Engineer: The target is hydrogenase assembly protein HupF: MCLAIPAQVQEFLEDYLIIADFGRGVKREVSIALLGEELQIGDWILIHTGYAVSKMSPEEAQETLDLWEELWKSEEERNNFLQQS

The starting minibinder is: SKADRKEAIEAILYAILSDILAEIKAIEKILNSNSGGLSDKIKKILKKILKLLQKHYDKIAKKLKDAENQ

Analyst: All structures and binding effects discussed here are computed predictions, not measurements.

Engineer: Can changing the binder's I to P at position 45 and L to F at position 52 be considered beneficial for binding?

Analyst: No, the pair is predicted to be inconsequential and is not kept. F52 reaches beyond target T64 and W68 to A4, L46 and L67, but P45 loses target L71, and the salt bridges to target E60 disappear. Gains and losses may cancel.

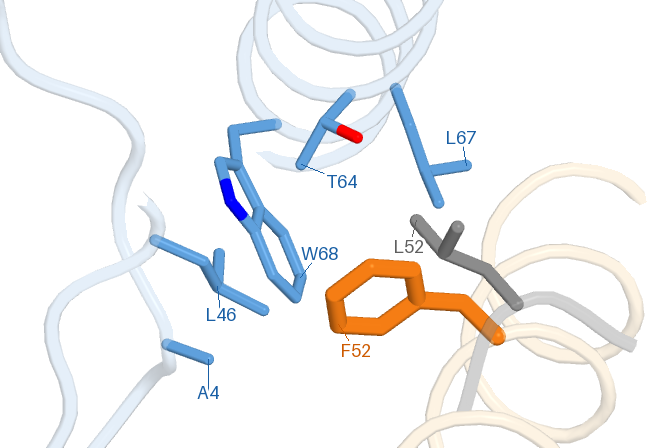
L to F at position 52 near target A4, L46, T64, L67 and W68, with the old side chain gray, the new orange and target residues blue. The close-ups each come from a single predicted structure, whose polar contacts are dashed; the text follows the consensus of the predictions, so the two can differ.

Engineer: Is a variant with H to W at position 56 going to bind worse?

Analyst: No, far better by prediction, and it becomes the parent. Histidine rests against target L46, while tryptophan also reaches A4, T64 and W68. Its larger ring probably fills this mostly nonpolar patch more completely.

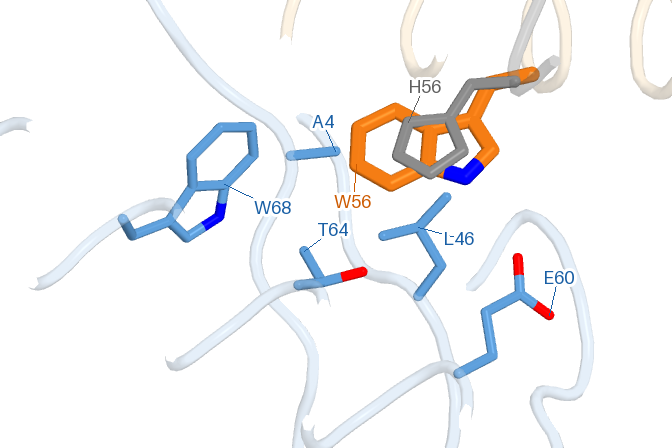
H to W at position 56, with target A4, L46, T64 and W68.

Engineer: Would K to W at position 48 and K to H at position 55 hurt binding?

Analyst: Yes, they are predicted to hurt badly, so the parent stays. Binder K48 lies against target L67, and binder K55 pairs with target E60. The variant cannot be placed reliably on the target, so no new contacts explain the loss.

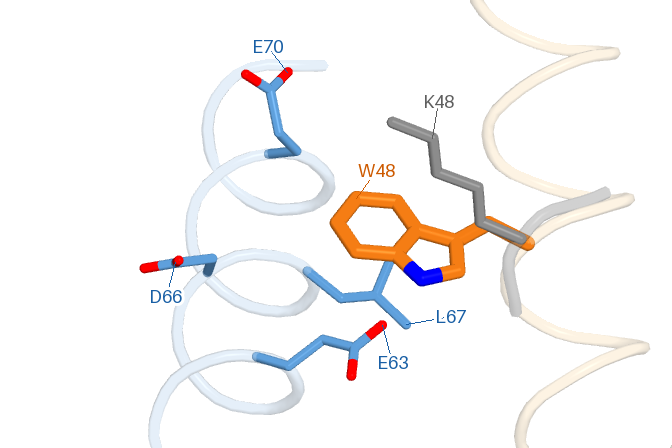
K to W at position 48, with target E63, D66, L67 and E70.

Engineer: Do I to E at position 42 and L to Y at position 53 count as beneficial?

Analyst: Yes, predicted binding improves, and both carry forward. E42 turns a packing contact with target R78 into a salt bridge. Where leucine has no consistent partner, Y53 hydrogen-bonds to the backbone of target M1 and L3 and leans on L3 and W68. Either change could supply the gain.

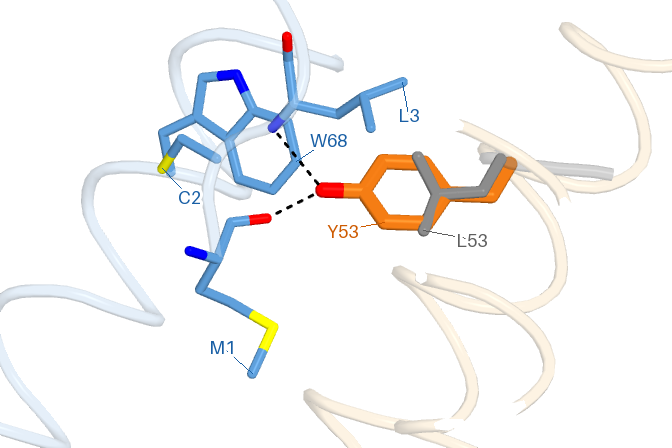
L to Y at position 53, with target M1, C2, L3 and W68.

Engineer: Will binding be worse with I to F at position 9, I to Y at position 12 and I to L at position 16?

Analyst: Yes, far worse in the prediction, and the parent stands. Positions 9 and 12 still meet target L34, but Y12 loses target Y51, and position 16 trades target H48 for V53. The new shapes may fit less well, though no single change can be blamed.

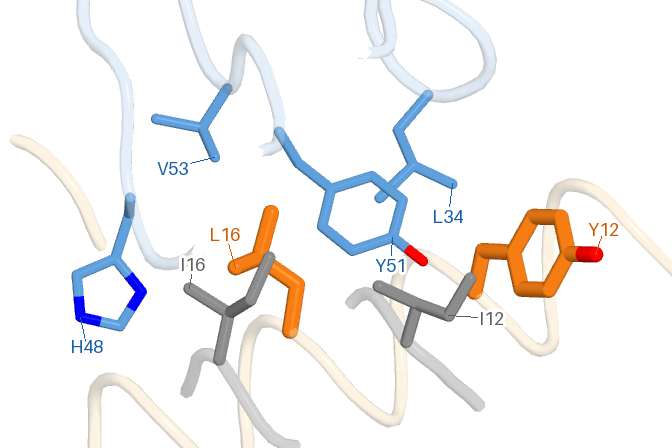
I to Y at position 12 and I to L at position 16, with target L34, H48, Y51 and V53.

Engineer: Would I to L at position 12, Y to R at position 53 and K to Q at position 59 weaken the binder's hold?

Analyst: Yes, a large loss is expected, and they are dropped. No dependable binding arrangement emerges. Replacing the tyrosine that grips target M1, L3 and W68 may matter, but the parent's I12 also touches target L34 and Y51, and its K59 bonds to target S54.

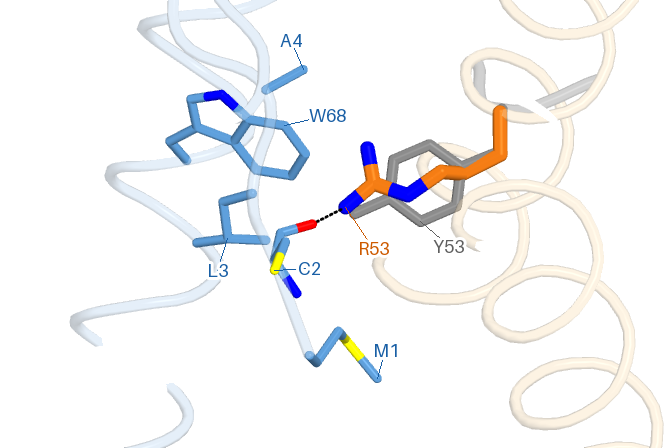
Y to R at position 53, with target M1, L3 and W68.

Engineer: Is I to E at position 20 beneficial for engaging the target?

Analyst: No, it is predicted to be highly detrimental, so I20 stays. The side chain leaves target L3 for H48, and binder D19 loses its hold on that histidine. A carboxylate probably suits the leucine poorly and may compete with D19.

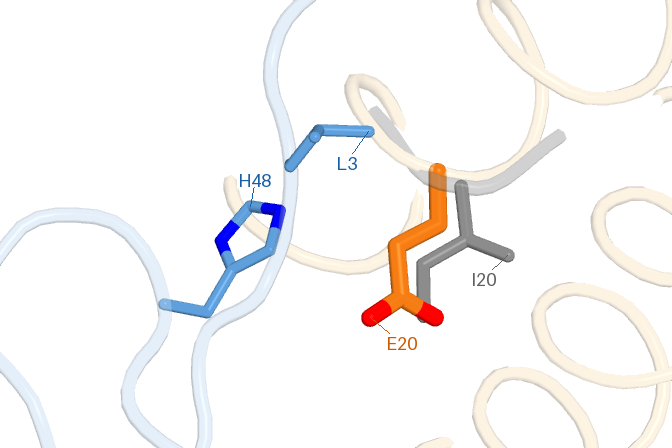
I to E at position 20, with target L3 and H48.

Engineer: Does the binder fare worse with E to R at position 23 and I to S at position 49?

Analyst: Yes, modelled binding is far worse, and neither is kept. Position 23 still contacts target L3. Isoleucine 49, however, nestles among target L67, W68 and L71, while serine only grazes the first two. Lost hydrophobic packing is a plausible cause, though this round does not isolate it.

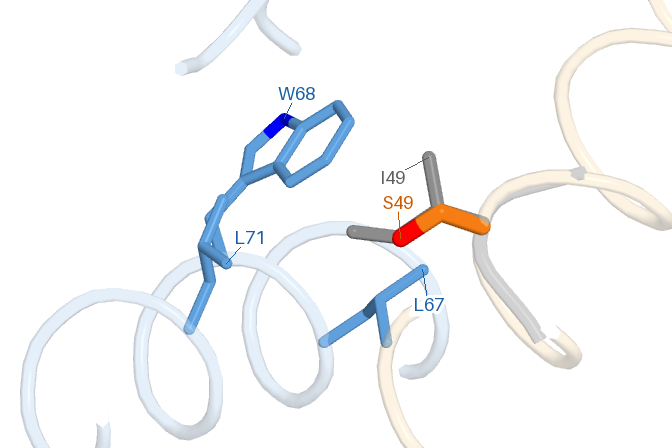
I to S at position 49, with target L67, W68 and L71.

Engineer: Would K to Q at position 41 and E to D at position 42 hurt how it sticks?

Analyst: Yes, severely by prediction, so the parent remains. The salt bridges to target E77 and R78 both vanish. Neutral Q41 merely brushes target E70, and D42 bonds to target S74, perhaps being too short to reach the arginine.

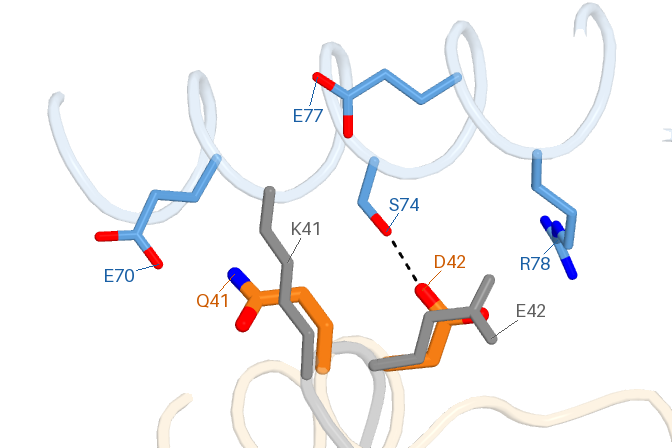
K to Q at position 41 and E to D at position 42, with target E70, S74, E77 and R78.

Engineer: Can I to N at position 16 be regarded as beneficial?

Analyst: No, the computed effect is strongly detrimental, and I16 stays. Asparagine replaces packing against target H48 with hydrogen bonds to H48 and T49. Meanwhile binder D19 loses its bond to H48, and binder I9 and I20 lose target L34 and L3, respectively. The new bonds apparently cannot repay that disruption.

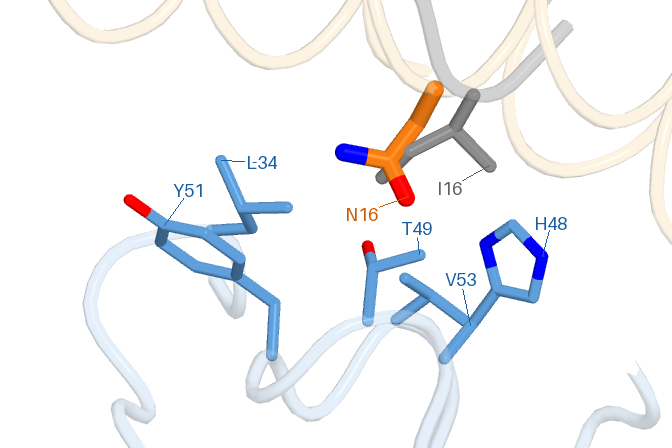
I to N at position 16, with target L34, H48 and T49.

Engineer: Is I to F at position 60 going to make binding worse?

Analyst: No, predicted binding is about equal, and the parent keeps isoleucine. The ring retains target V53 and adds S54, while binder W56 loses target L3. There seems to be room for extra bulk but little reward.

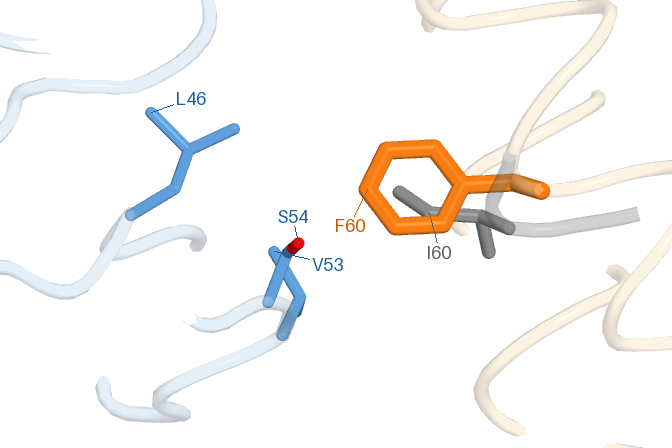
I to F at position 60, with target L46, V53 and S54.

Engineer: Would E to F at position 23 and E to H at position 42 do harm?

Analyst: Yes, they are expected to weaken binding greatly and are set aside. F23 touches target M1 as well as L3, but H42 exchanges the salt bridge to target R78 for hydrogen bonds to S74 and E75. Losing that charge pair may contribute, as may the packing lost by binder I9, D19 and I20.

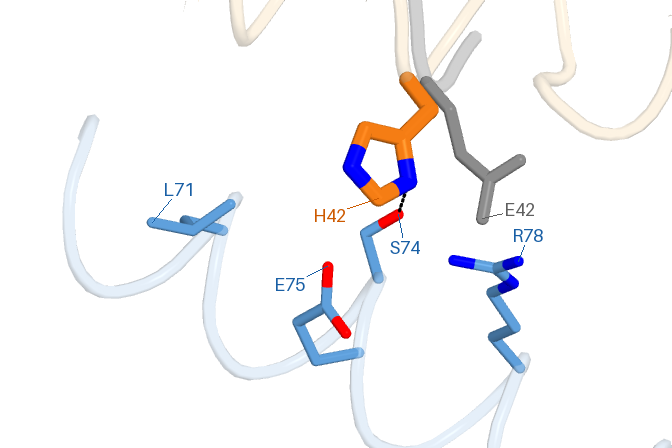
E to H at position 42, with target S74, E75 and R78.

Engineer: Does I to L at position 45 benefit binding?

Analyst: No, it is inconsequential in the prediction and is not adopted. Leucine keeps target E70 and L71 and adds L67. The two similarly sized hydrophobic side chains appear to do the same job.

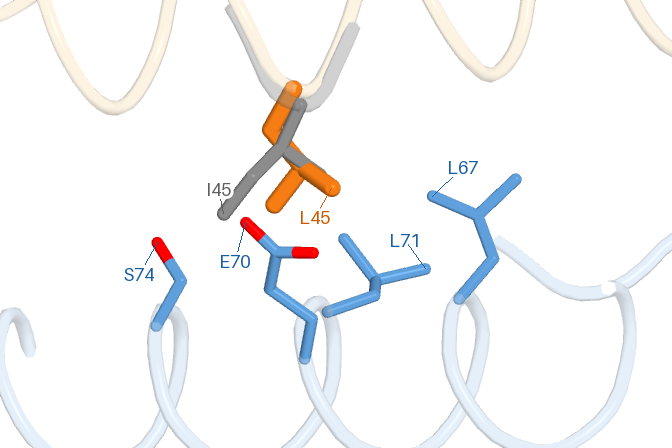
I to L at position 45, with target L67, E70 and L71.

Engineer: And will I to N at position 45 bind worse?

Analyst: Yes, it is predicted to, so I45 remains. Asparagine loses target L71 and only skims L67 and E70, and the salt bridges to target R78 and E70 go too. A nonpolar residue here may steady the neighboring charge pairs.

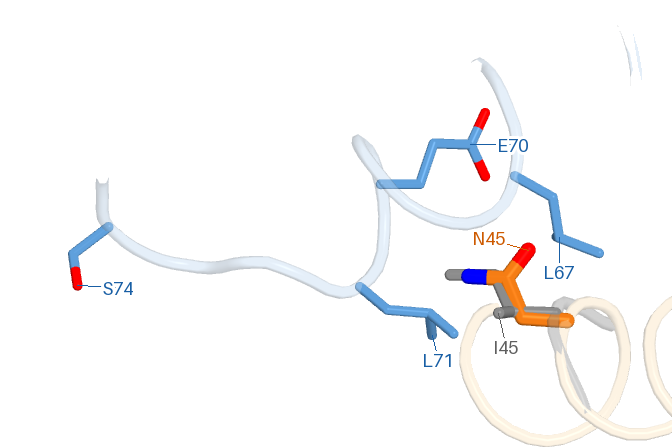
I to N at position 45, with target L67, E70 and L71.

Engineer: Would L to F at position 13, I to V at position 16 and G to Q at position 37 hurt?

Analyst: Yes, modelled binding falls sharply, and none is kept. F13 retains target L34, and V16 keeps target H48 while adding V53. In the binder's loop, Q37 loses glycine's backbone hydrogen bond to target R78. Glycine's flexibility may permit that bond, but the three effects cannot be separated.

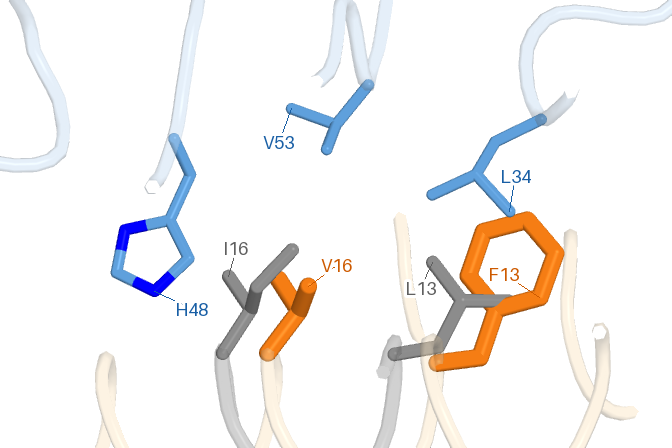
L to F at position 13 and I to V at position 16, with target L34, H48 and V53.

Engineer: Are A to R at position 15, I to M at position 49 and K to R at position 63 beneficial together?

Analyst: Yes, they are predicted to be, giving a new parent. Flexible M49 keeps target L67, W68 and L71 and also reaches M1. R63 replaces glancing contacts with a hydrogen bond to the backbone of target L34. Position 15 has no lasting contact before or after. The credit belongs to the set.

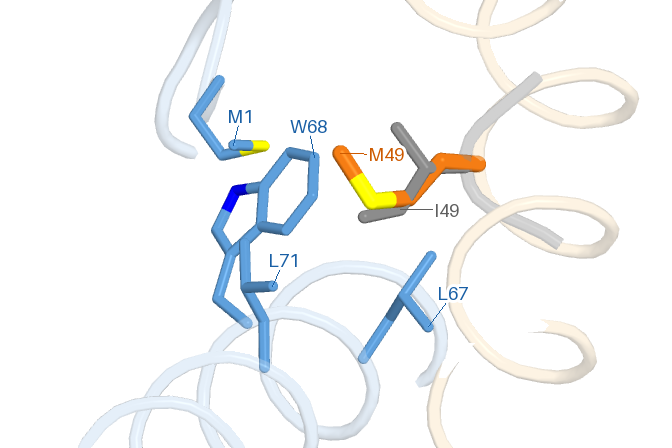
I to M at position 49, with target M1, L67, W68 and L71.

Engineer: Is a variant with Y to F at position 53 and I to H at position 60 going to bind worse?

Analyst: Yes, far worse by prediction, so the parent holds. Lacking the hydroxyl, F53 keeps target W68 but loses the backbone bonds to M1 and L3. H60 still meets target V53. The missing bonds are a likely cause, although histidine's polarity could also matter.

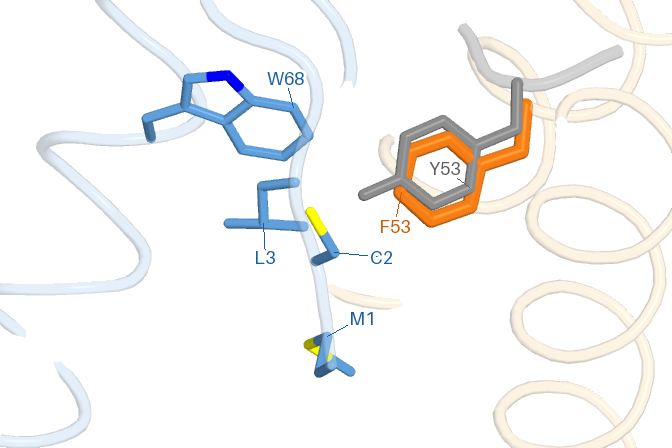
Y to F at position 53, with target M1, L3 and W68.

Engineer: Would K to E at position 41 hurt attachment?

Analyst: Yes, it is predicted to hurt, and K41 stays. The salt bridge to target E77 is lost, and the new glutamate sits near target E70, where like charges presumably repel.

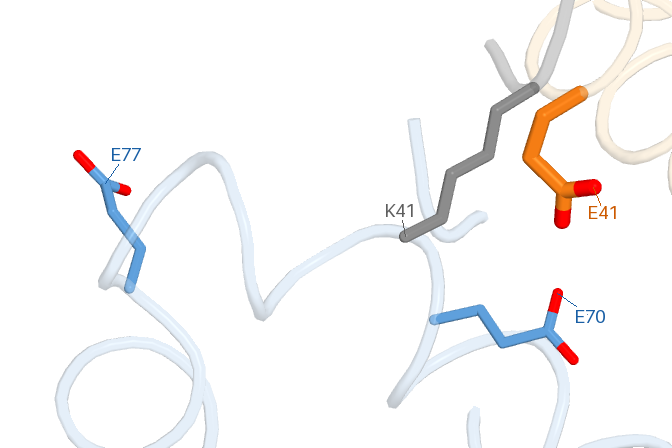
K to E at position 41, with target E70 and E77.

Engineer: Can I to T at position 16 and E to I at position 23 be called beneficial?

Analyst: No, they are predicted to be very detrimental and are not kept. The parent's I16 sits against target H48 and V53, while its E23 only brushes target M1 and L3. The variant has no trustworthy placement, leaving the cause uncertain.

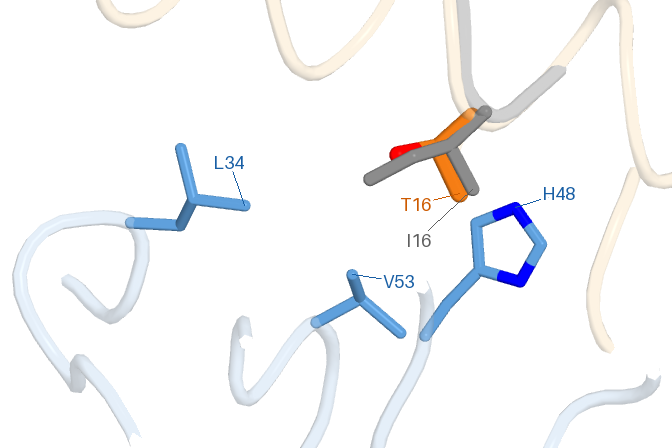
I to T at position 16, with target L34, H48 and V53.

Engineer: Which design comes out best overall?

Analyst: The current parent: SKADRKEAIEAILYRILSDILAEIKAIEKILNSNSGGLSDKEKKILKKMLKLYQKWYDKIAKRLKDAENQ

It carries R15, E42, M49, Y53, W56 and R63. Its interface is confidently modelled, and its predicted binding is far better than the starting design's.

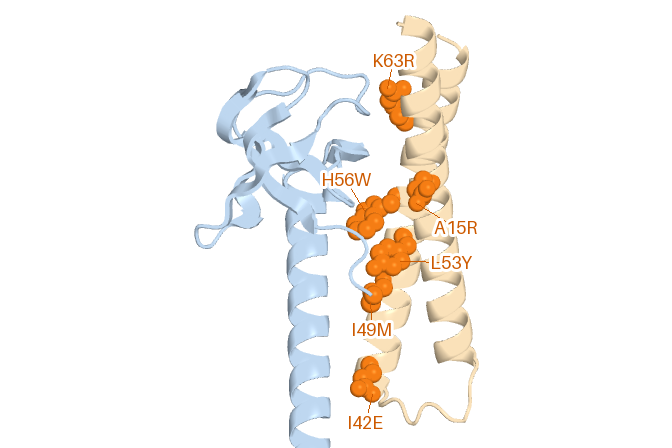
The final complex, with the target pale blue, the binder pale orange and side chains that differ from the start as orange spheres.

Engineer: What does this target want from a binder?

Analyst: On the binder's second helix, the predictions favor tryptophan at 56 against target A4, L46, T64 and W68, the clearest single gain. They also favor a nonpolar residue at 45 and, judging from combined changes, methionine at 49 and tyrosine at 53, which bonds to the target's N-terminal backbone. On the first helix, they favor keeping aliphatic I9, I12, L13, I16 and I20 against target L34, Y51, H48 and L3.

Around that core, the favored design pairs binder K41, E42, K48 and K59 with target E77, R78, E70 and E60, respectively, while binder G37 and R63 add hydrogen bonds. Leucine at 45 and phenylalanine at 60 are tolerated without gain. The predictions argue against polar replacements at 16, 20 and 45 and a negative charge at 41. With less certainty, they also disfavor serine at 49, removing the hydroxyl at 53 and giving up the salt bridge at 42.